User: The target is a barstar family protein from a Clostridiales bacterium, and the binder is a 90-residue minibinder.

Target sequence: MNIYLLDGKDMTNRDEAYRVIAREMNLPEWFGNNLDALYDCLSEQSKDTAVIFVNTAIAEENLGEYSEKMLACFRDAAQECGYFFKEKR

Starting binder: SQYSEKVLYKLLLSFMIEDLRDVAENSVDVDALVKALERISNVQENNDYFKRYVAEMKAIKDNPDLSDDEKIKKAKEILKIVVKELEKEQ

Structure prediction before any mutation:
């Protein structure tokens, strides 16, 4: 069982957002800082994974509409792979 | 993560309860209810009765004698039971 907590307070810009995600989720060294790379890594997670993304309103303040594109990646990957994802503003 | 596994699990329980309540209030079809319960069952590794609830909900989904409205109502009753069980773990 893998429980990951992502905090939008730590995502002050795109580079920091990807750094937080890669650190918390133990993403591989080749992880690219883009939406396609993000989706690919999220889609490799097992069914006993839980991802919790809090303070998404703050992430939105910092990242603008890019935050919604990132959240869509999390939602879509979790739905496709069948693991738990919950976001909280 | 700066949080212990035990603290993360307590947070997860709270979010699972919130998710099931949201799904029960807003869901438009039984398949969404089944998938929501399955995701929680996969994380609840030591709780065999969640697997039984998933099986019961799938039987509701696949029951040709039930209307879509009847299926949704029955699945929501199961979700209410699951929420109560999760609250006992908090």
């Amino acid at each position: 069982m893998n429980i990951y907590l992502l905090d939008g307070k730590d995502m002050t810009n795109r580079d920091e957002a990807y750094r937080v995600i890669a650190r918390e989720m133990n993403l591989p060294e080749w992880f690219g800082n883009n939406l396609d790379a993000l989706y690919d890594c999220l889609s490799e997670q097992s069914k006993d994974t839980a991802v919790i993304f809090v303070n998404t309103a703050i992430a939105e303040e910092n990242l603008g509409e890019y935050s919604e594109k990132m959240l869509a990646c999390f939602r879509d990957a979790a739905q496709e792979c069948g693991y738990f994802f919950k976001e909280k503003r | 993560s700066q949080y212990s596994e035990k603290v993360l699990y307590k947070l997860l329980l709270s979010f699972m309860i919130e998710d099931l309540r949201d799904v029960a209030e807003n869901s438009v079809d039984v398949d969404a209810l089944v998938k929501a319960l399955e995701r929680i069952s996969n994380v609840q590794e030591n709780n065999d009765y969640f697997k039984r609830y998933v099986a019961e909900m799938k039987a509701i989904k696949d029951n040709p004698d039930l209307s879509d409205d009847e299926k949704i109502k029955k699945a929501k009753e199961i979700l209410k039971i699951v929420v109560k069980e999760l609250e006992k773990e908090q």

What does the site look like?

Model: It centres on target strands carrying hydrophobic I3, L5, I52 and F84, flanked by K86, K88 and nearby loops. The binder's first helix lies along these strands, and its second reaches the target loops around D48 and Y83. All structures and outcomes here are computed predictions, not measurements.

User: Would M16V/R39S/V43R in the binder be considered an affinity-maturing change?

Model: No, it is predicted to erode affinity sharply. In the second helix, R39 rests against target G82, Y83 and F84, whereas serine finds no lasting partner. V43R leaves target M1 and D48 and only grazes the vacated patch, while V16 still meets target F84. The second helix's losses are the likely cost. The starting design remains the template, the best so far on which each candidate is built.

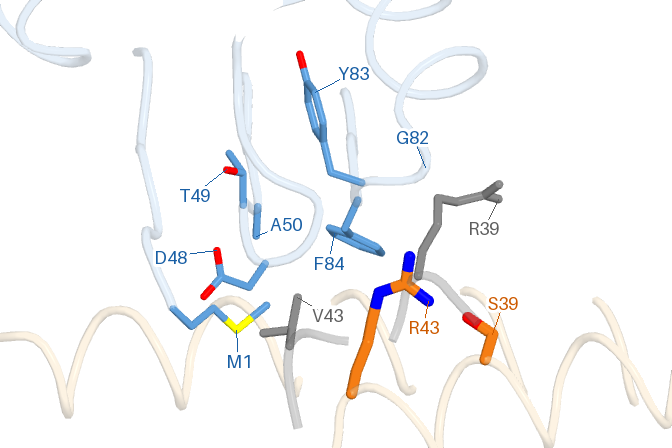
V43R and R39S near target M1, D48, Y83 and F84, with old side chains gray, new ones orange and target residues blue. Throughout, dashed lines are the polar contacts of just the one model drawn; a bond that most other predictions lack is treated as absent in the text.

User: Could you estimate whether E18A/R39E/V43L strengthens, weakens or preserves binding?

Model: It weakens binding greatly, by this prediction. E18A removes a first-helix salt bridge to target K88. R39E reverses a charge and merely brushes target F84, and L43 keeps target M1 but loses D48. Both helices give up contacts, so no single replacement can be blamed.

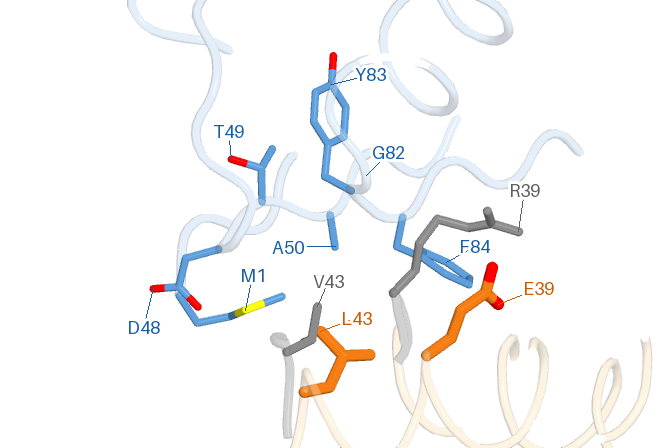
V43L and R39E beside target M1, D48, G82, Y83 and F84.

User: Evaluate the effect of F15L/R39T/N42S on affinity.

Model: Predicted affinity decreases steeply. In the first helix, F15 spans target I52, V54, F84, K86 and K88, and leucine no longer reaches V54 or F84. T39 retains only target F84, and N42S lets go of target K47. Thinner coverage by the shorter side chains of the second helix may account for part of the drop.

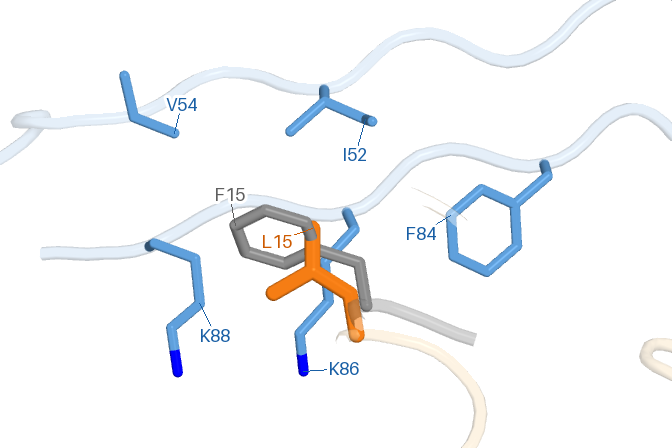
F15L among target I52, V54, F84, K86 and K88.

User: What's the verdict on E5R/F15A/K35S?

Model: Favourable: predicted binding improves, and this candidate becomes the template. A15 still touches target I52, F84 and K86, and binder S1 gains a hydrogen bond to target E24. Positions 5 and 35 have no stable target contact before or after. Small, helix-favouring alanine may seat the helix more comfortably, though its effect cannot be separated from the two charge changes.

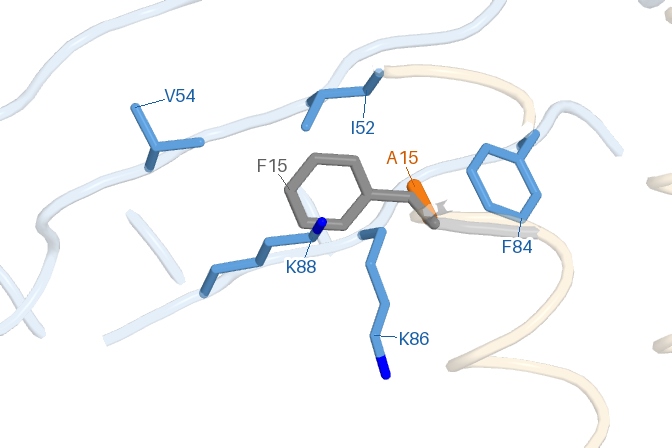
F15A facing target I52, V54, F84, K86 and K88.

User: Would D19A/D29T/F50L mature affinity?

Model: No, modelled affinity stays about flat, so the template stands. In the first helix, D19A gives up a salt bridge to target K86 but stays against F84. Binder positions 29, in a loop, and 50, in the third helix, do not engage the target either way. The bridge seems dispensable, although new contacts, such as binder V43 with target T49, could compensate.

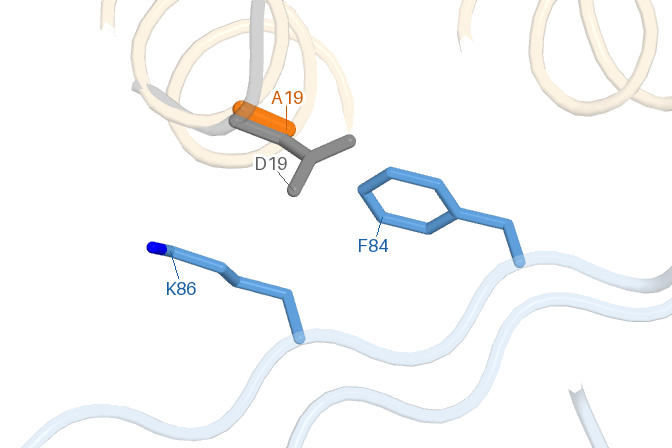
D19A next to target F84 and K86.

User: What is your best estimate for A15Q/M16L: stronger, weaker or preserved binding?

Model: Much weaker, as predicted. Q15 keeps target I52 and F84 and trades K86 for K88, while L16 meets target F84 as methionine does. Elsewhere, binder R39 and N42 lose target G82, and binder I40 loses target F84. A longer polar group on a hydrophobic patch, or a branched replacement for flexible methionine, may displace the second helix.

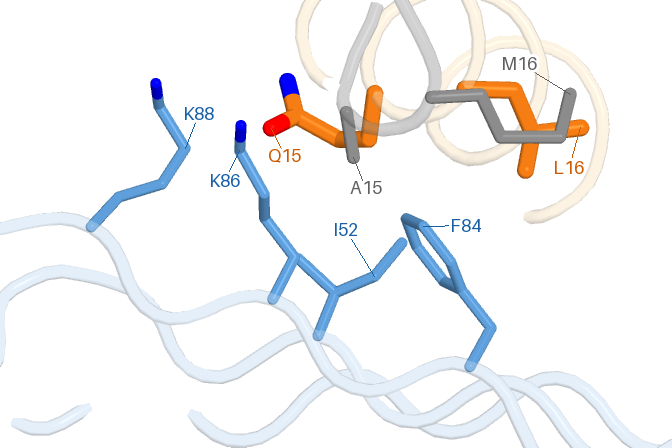
A15Q and M16L with target I52, F84, K86 and K88.

User: Evaluate the effect of L11I/L12F/D22P.

Model: Computed affinity decreases sharply. I11 preserves the contact with target L5. L12 nestles among target I3, A50, I52 and F84, and phenylalanine keeps these and adds M1. D22P removes a salt bridge to target K86 and puts proline, which lacks a backbone amide hydrogen, into the first helix. Helix distortion or crowding at position 12 could explain the result.

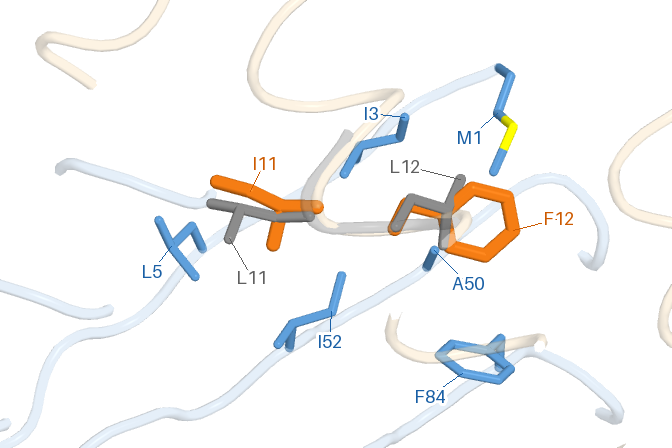
L12F and L11I against target I3, L5, A50, I52 and F84.

User: What's the verdict on D19G/R39K?

Model: Neutral. Predicted binding is essentially unchanged, and the template is kept. K39 covers target G82, Y83 and F84 just as arginine does, suggesting that another long, positive side chain can serve here. G19 hardly reaches target K86, again implying that the salt bridge from position 19 contributes little.

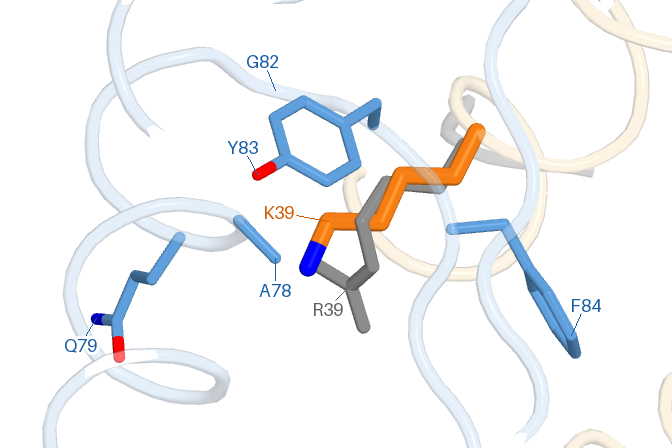
R39K beside target A78, Q79, G82, Y83 and F84.

User: Would L8H/R39E count as affinity maturation?

Model: No, it is expected to erode affinity severely. In the template, L8 lies on target I3 and L5, and R39 on target G82, Y83 and F84. The candidate cannot be placed reliably on the target, so its contacts are unknown. Polar histidine on a hydrophobic strand and the charge reversal at position 39 are both plausible causes.

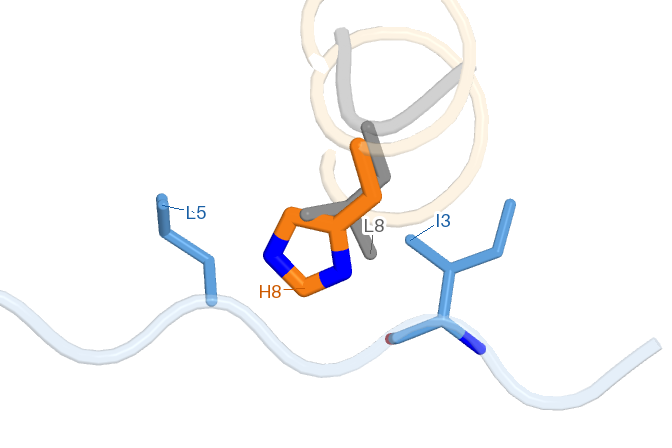
L8H with target I3 and L5.

User: Does Y9F/A15P strengthen, weaken or preserve binding, by your estimate?

Model: It weakens predicted binding by a wide margin. F9 keeps target M1 and adds I3, and P15 touches target I52, F84 and K86 as alanine does, so these contacts don't explain it. Proline probably distorts the first helix, which would fit binder L8 losing target L5 and binder E18 losing target K86.

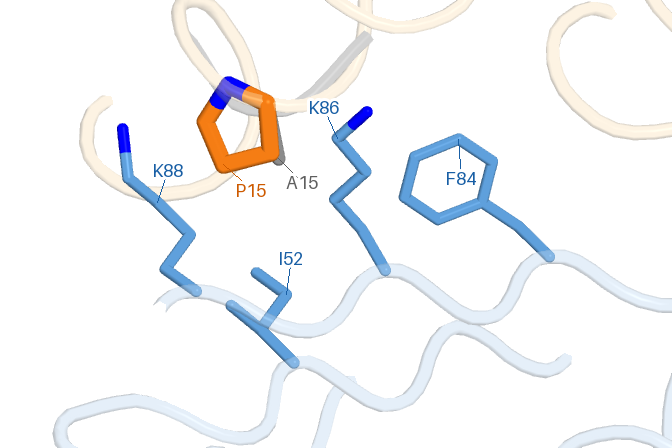
A15P opposite target I52, F84, K86 and K88.

User: Evaluate what L12V/D22E does to affinity.

Model: Modelled affinity decreases greatly. V12 holds target I3, A50 and I52 but falls short of F84, and binder A15 loses target I52. E22 maintains the salt bridge to target K86. Valine is therefore the likelier cause, being shorter than leucine and less suited to a helix.

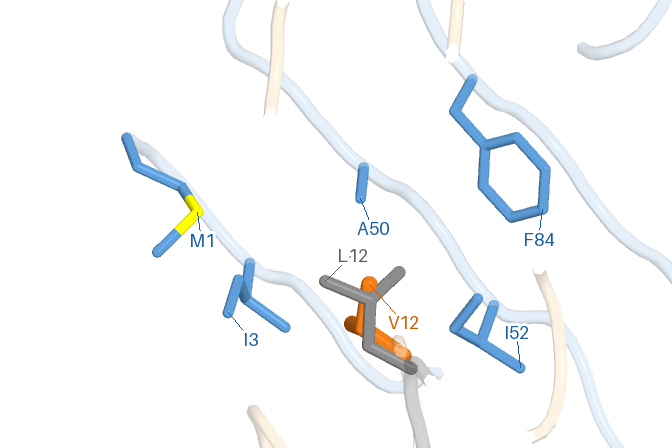
L12V amid target M1, I3, A50, I52 and F84.

User: And the verdict on Y3L/V43N/E45S?

Model: Neutral, with predicted binding about the same and no change of template. In the binder's opening loop, Y3L loosens the contact with target L5. V43N exchanges packing against target M1 and D48 for a hydrogen bond to the D48 backbone, and E45S removes a negative charge near that same aspartate. Small gains and losses may cancel.

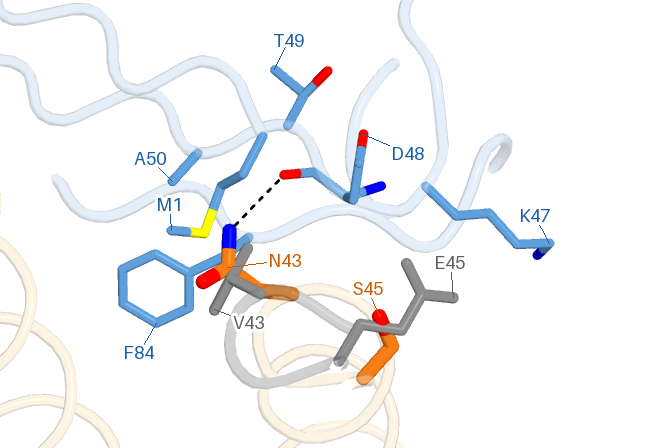
V43N and E45S near target M1, K47, D48 and T49.

User: Would Y9L/D19S be an affinity-maturing change?

Model: Yes, it is predicted to mature affinity, and both replacements join the template. Y9L shifts from target M1 to I3, an aliphatic partner that suits leucine. S19 stays against target F84 without the salt bridge to K86. In the opening loop, binder Q2 gains hydrogen bonds to target D10 and E24, and binder Y3 also settles against that glutamate. This added anchoring may drive the gain, but neither replacement can be credited alone.

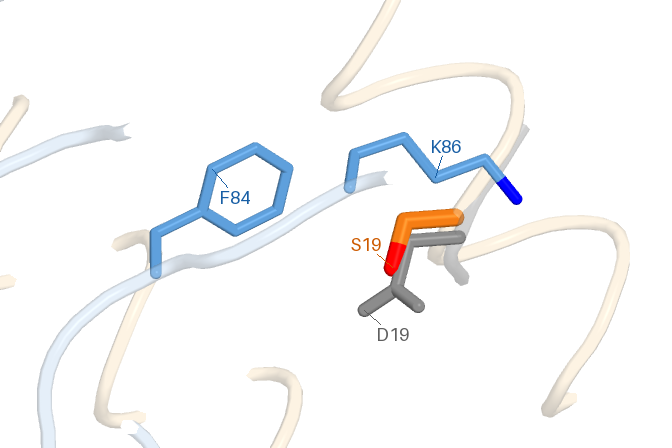
D19S alongside target F84 and K86.

User: Could you estimate how binding responds to R39Q/E45K?

Model: It weakens, by this prediction. Q39 keeps target Y83 but loses G82 and F84. E45K removes a like charge near target D48, yet the lysine forms no lasting contact. Any relief from repulsion apparently fails to offset the shorter, neutral side chain at position 39.

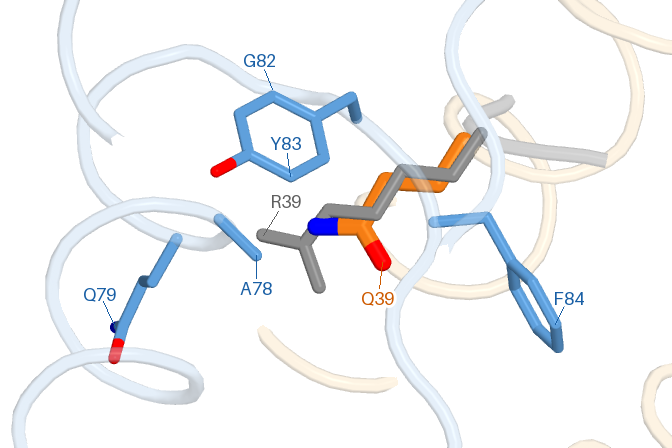
R39Q by target A78, Q79, G82, Y83 and F84.

User: Evaluate the effect of Y3M/D22E/R39F on affinity.

Model: Predicted affinity decreases steeply. F39 touches target M1 and F84, abandoning G82 and Y83. M3 keeps target L5 but not E24, and the opening loop loses hydrogen bonds to target D10 and E24. E22 still pairs with target K86, so the damage probably comes from position 3, position 39 or both.

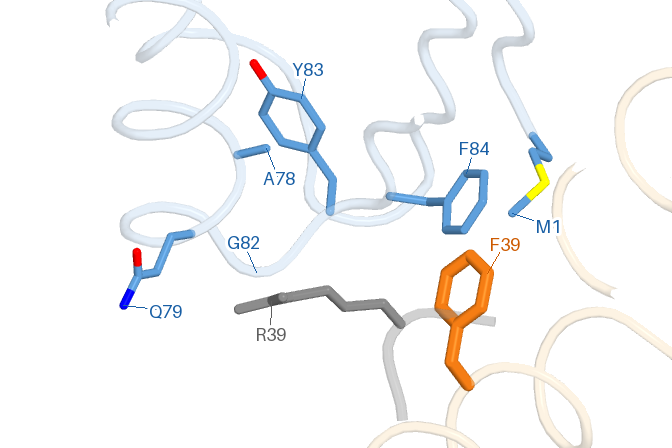
R39F with target M1, G82, Y83 and F84.

User: What's the verdict on R5W/E18D/D22E?

Model: Neutral. Computed binding is about level, so the template stays. W5 lies against target M1 and I3, which arginine only skims, with no evident net benefit. D18 and E22 retain the salt bridges to target K88 and K86 respectively, suggesting that either acid length works with these flexible lysines. That also strengthens the suspicion of valine in L12V/D22E.

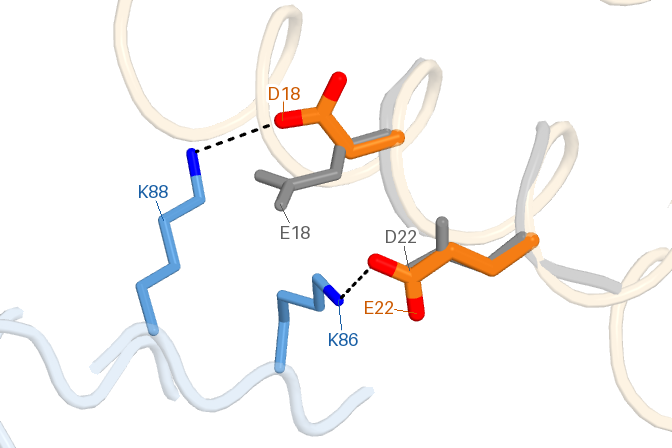
E18D and D22E facing target K86 and K88.

User: Would R39Q/V43A be considered affinity-maturing?

Model: No, it erodes predicted affinity. Q39 reaches target G82 and Y83 but misses F84. A43 loses target D48 and only brushes M1, K47 and F84, while binder Q2 loses its hydrogen bonds to target D10 and E24. Both candidates containing R39Q fall behind, which points to glutamine without isolating it.

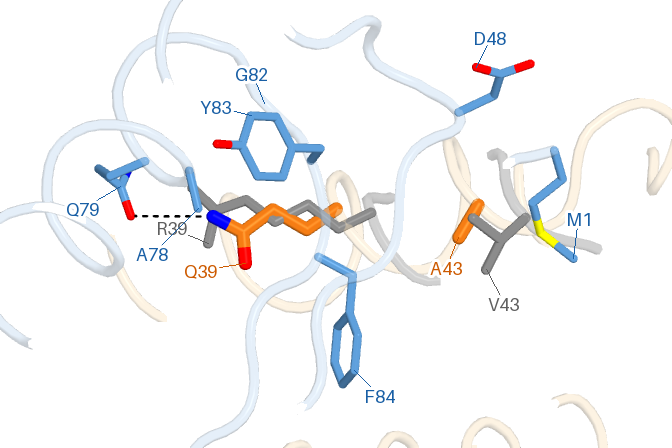
R39Q and V43A near target M1, D48, G82, Y83 and F84.

User: Which design is best overall?

Model: The starting binder with E5R/F15A/K35S and Y9L/D19S. It is predicted to bind better than the start, with a confidently modelled interface.

Final binder: SQYSRKVLLKLLLSAMIESLRDVAENSVDVDALVSALERISNVQENNDYFKRYVAEMKAIKDNPDLSDDEKIKKAKEILKIVVKELEKEQ

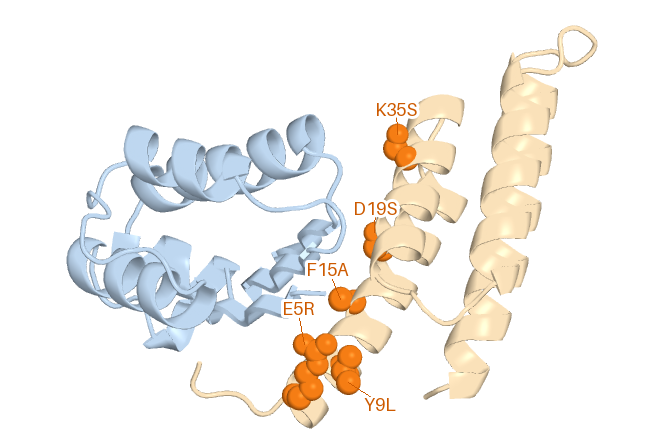
The whole final complex, with the target pale blue, the binder pale orange and side chains that differ from the start as orange spheres.

User: What does this target want from a binder?

Model: The predictions favour an unbroken first helix with aliphatic side chains over the target's strands: binder L8, L9 and L11 around target I3 and L5, L12 between target I3, I52 and F84, and M16 on target F84. They favour alanine at binder position 15 and acids at 18 and 22 facing target K88 and K86, while position 19 can be small and neutral. At the edges, they favour arginine or lysine at binder position 39 across target G82, Y83 and F84, and an opening loop that hydrogen bonds to target D10 and E24.

Because the replacements come in groups, preferences at single positions are inferences. With that caution, the predictions argue against proline in the first helix, histidine at 8, valine or phenylalanine at 12, glutamine at 15, and neutral or acidic side chains at 39.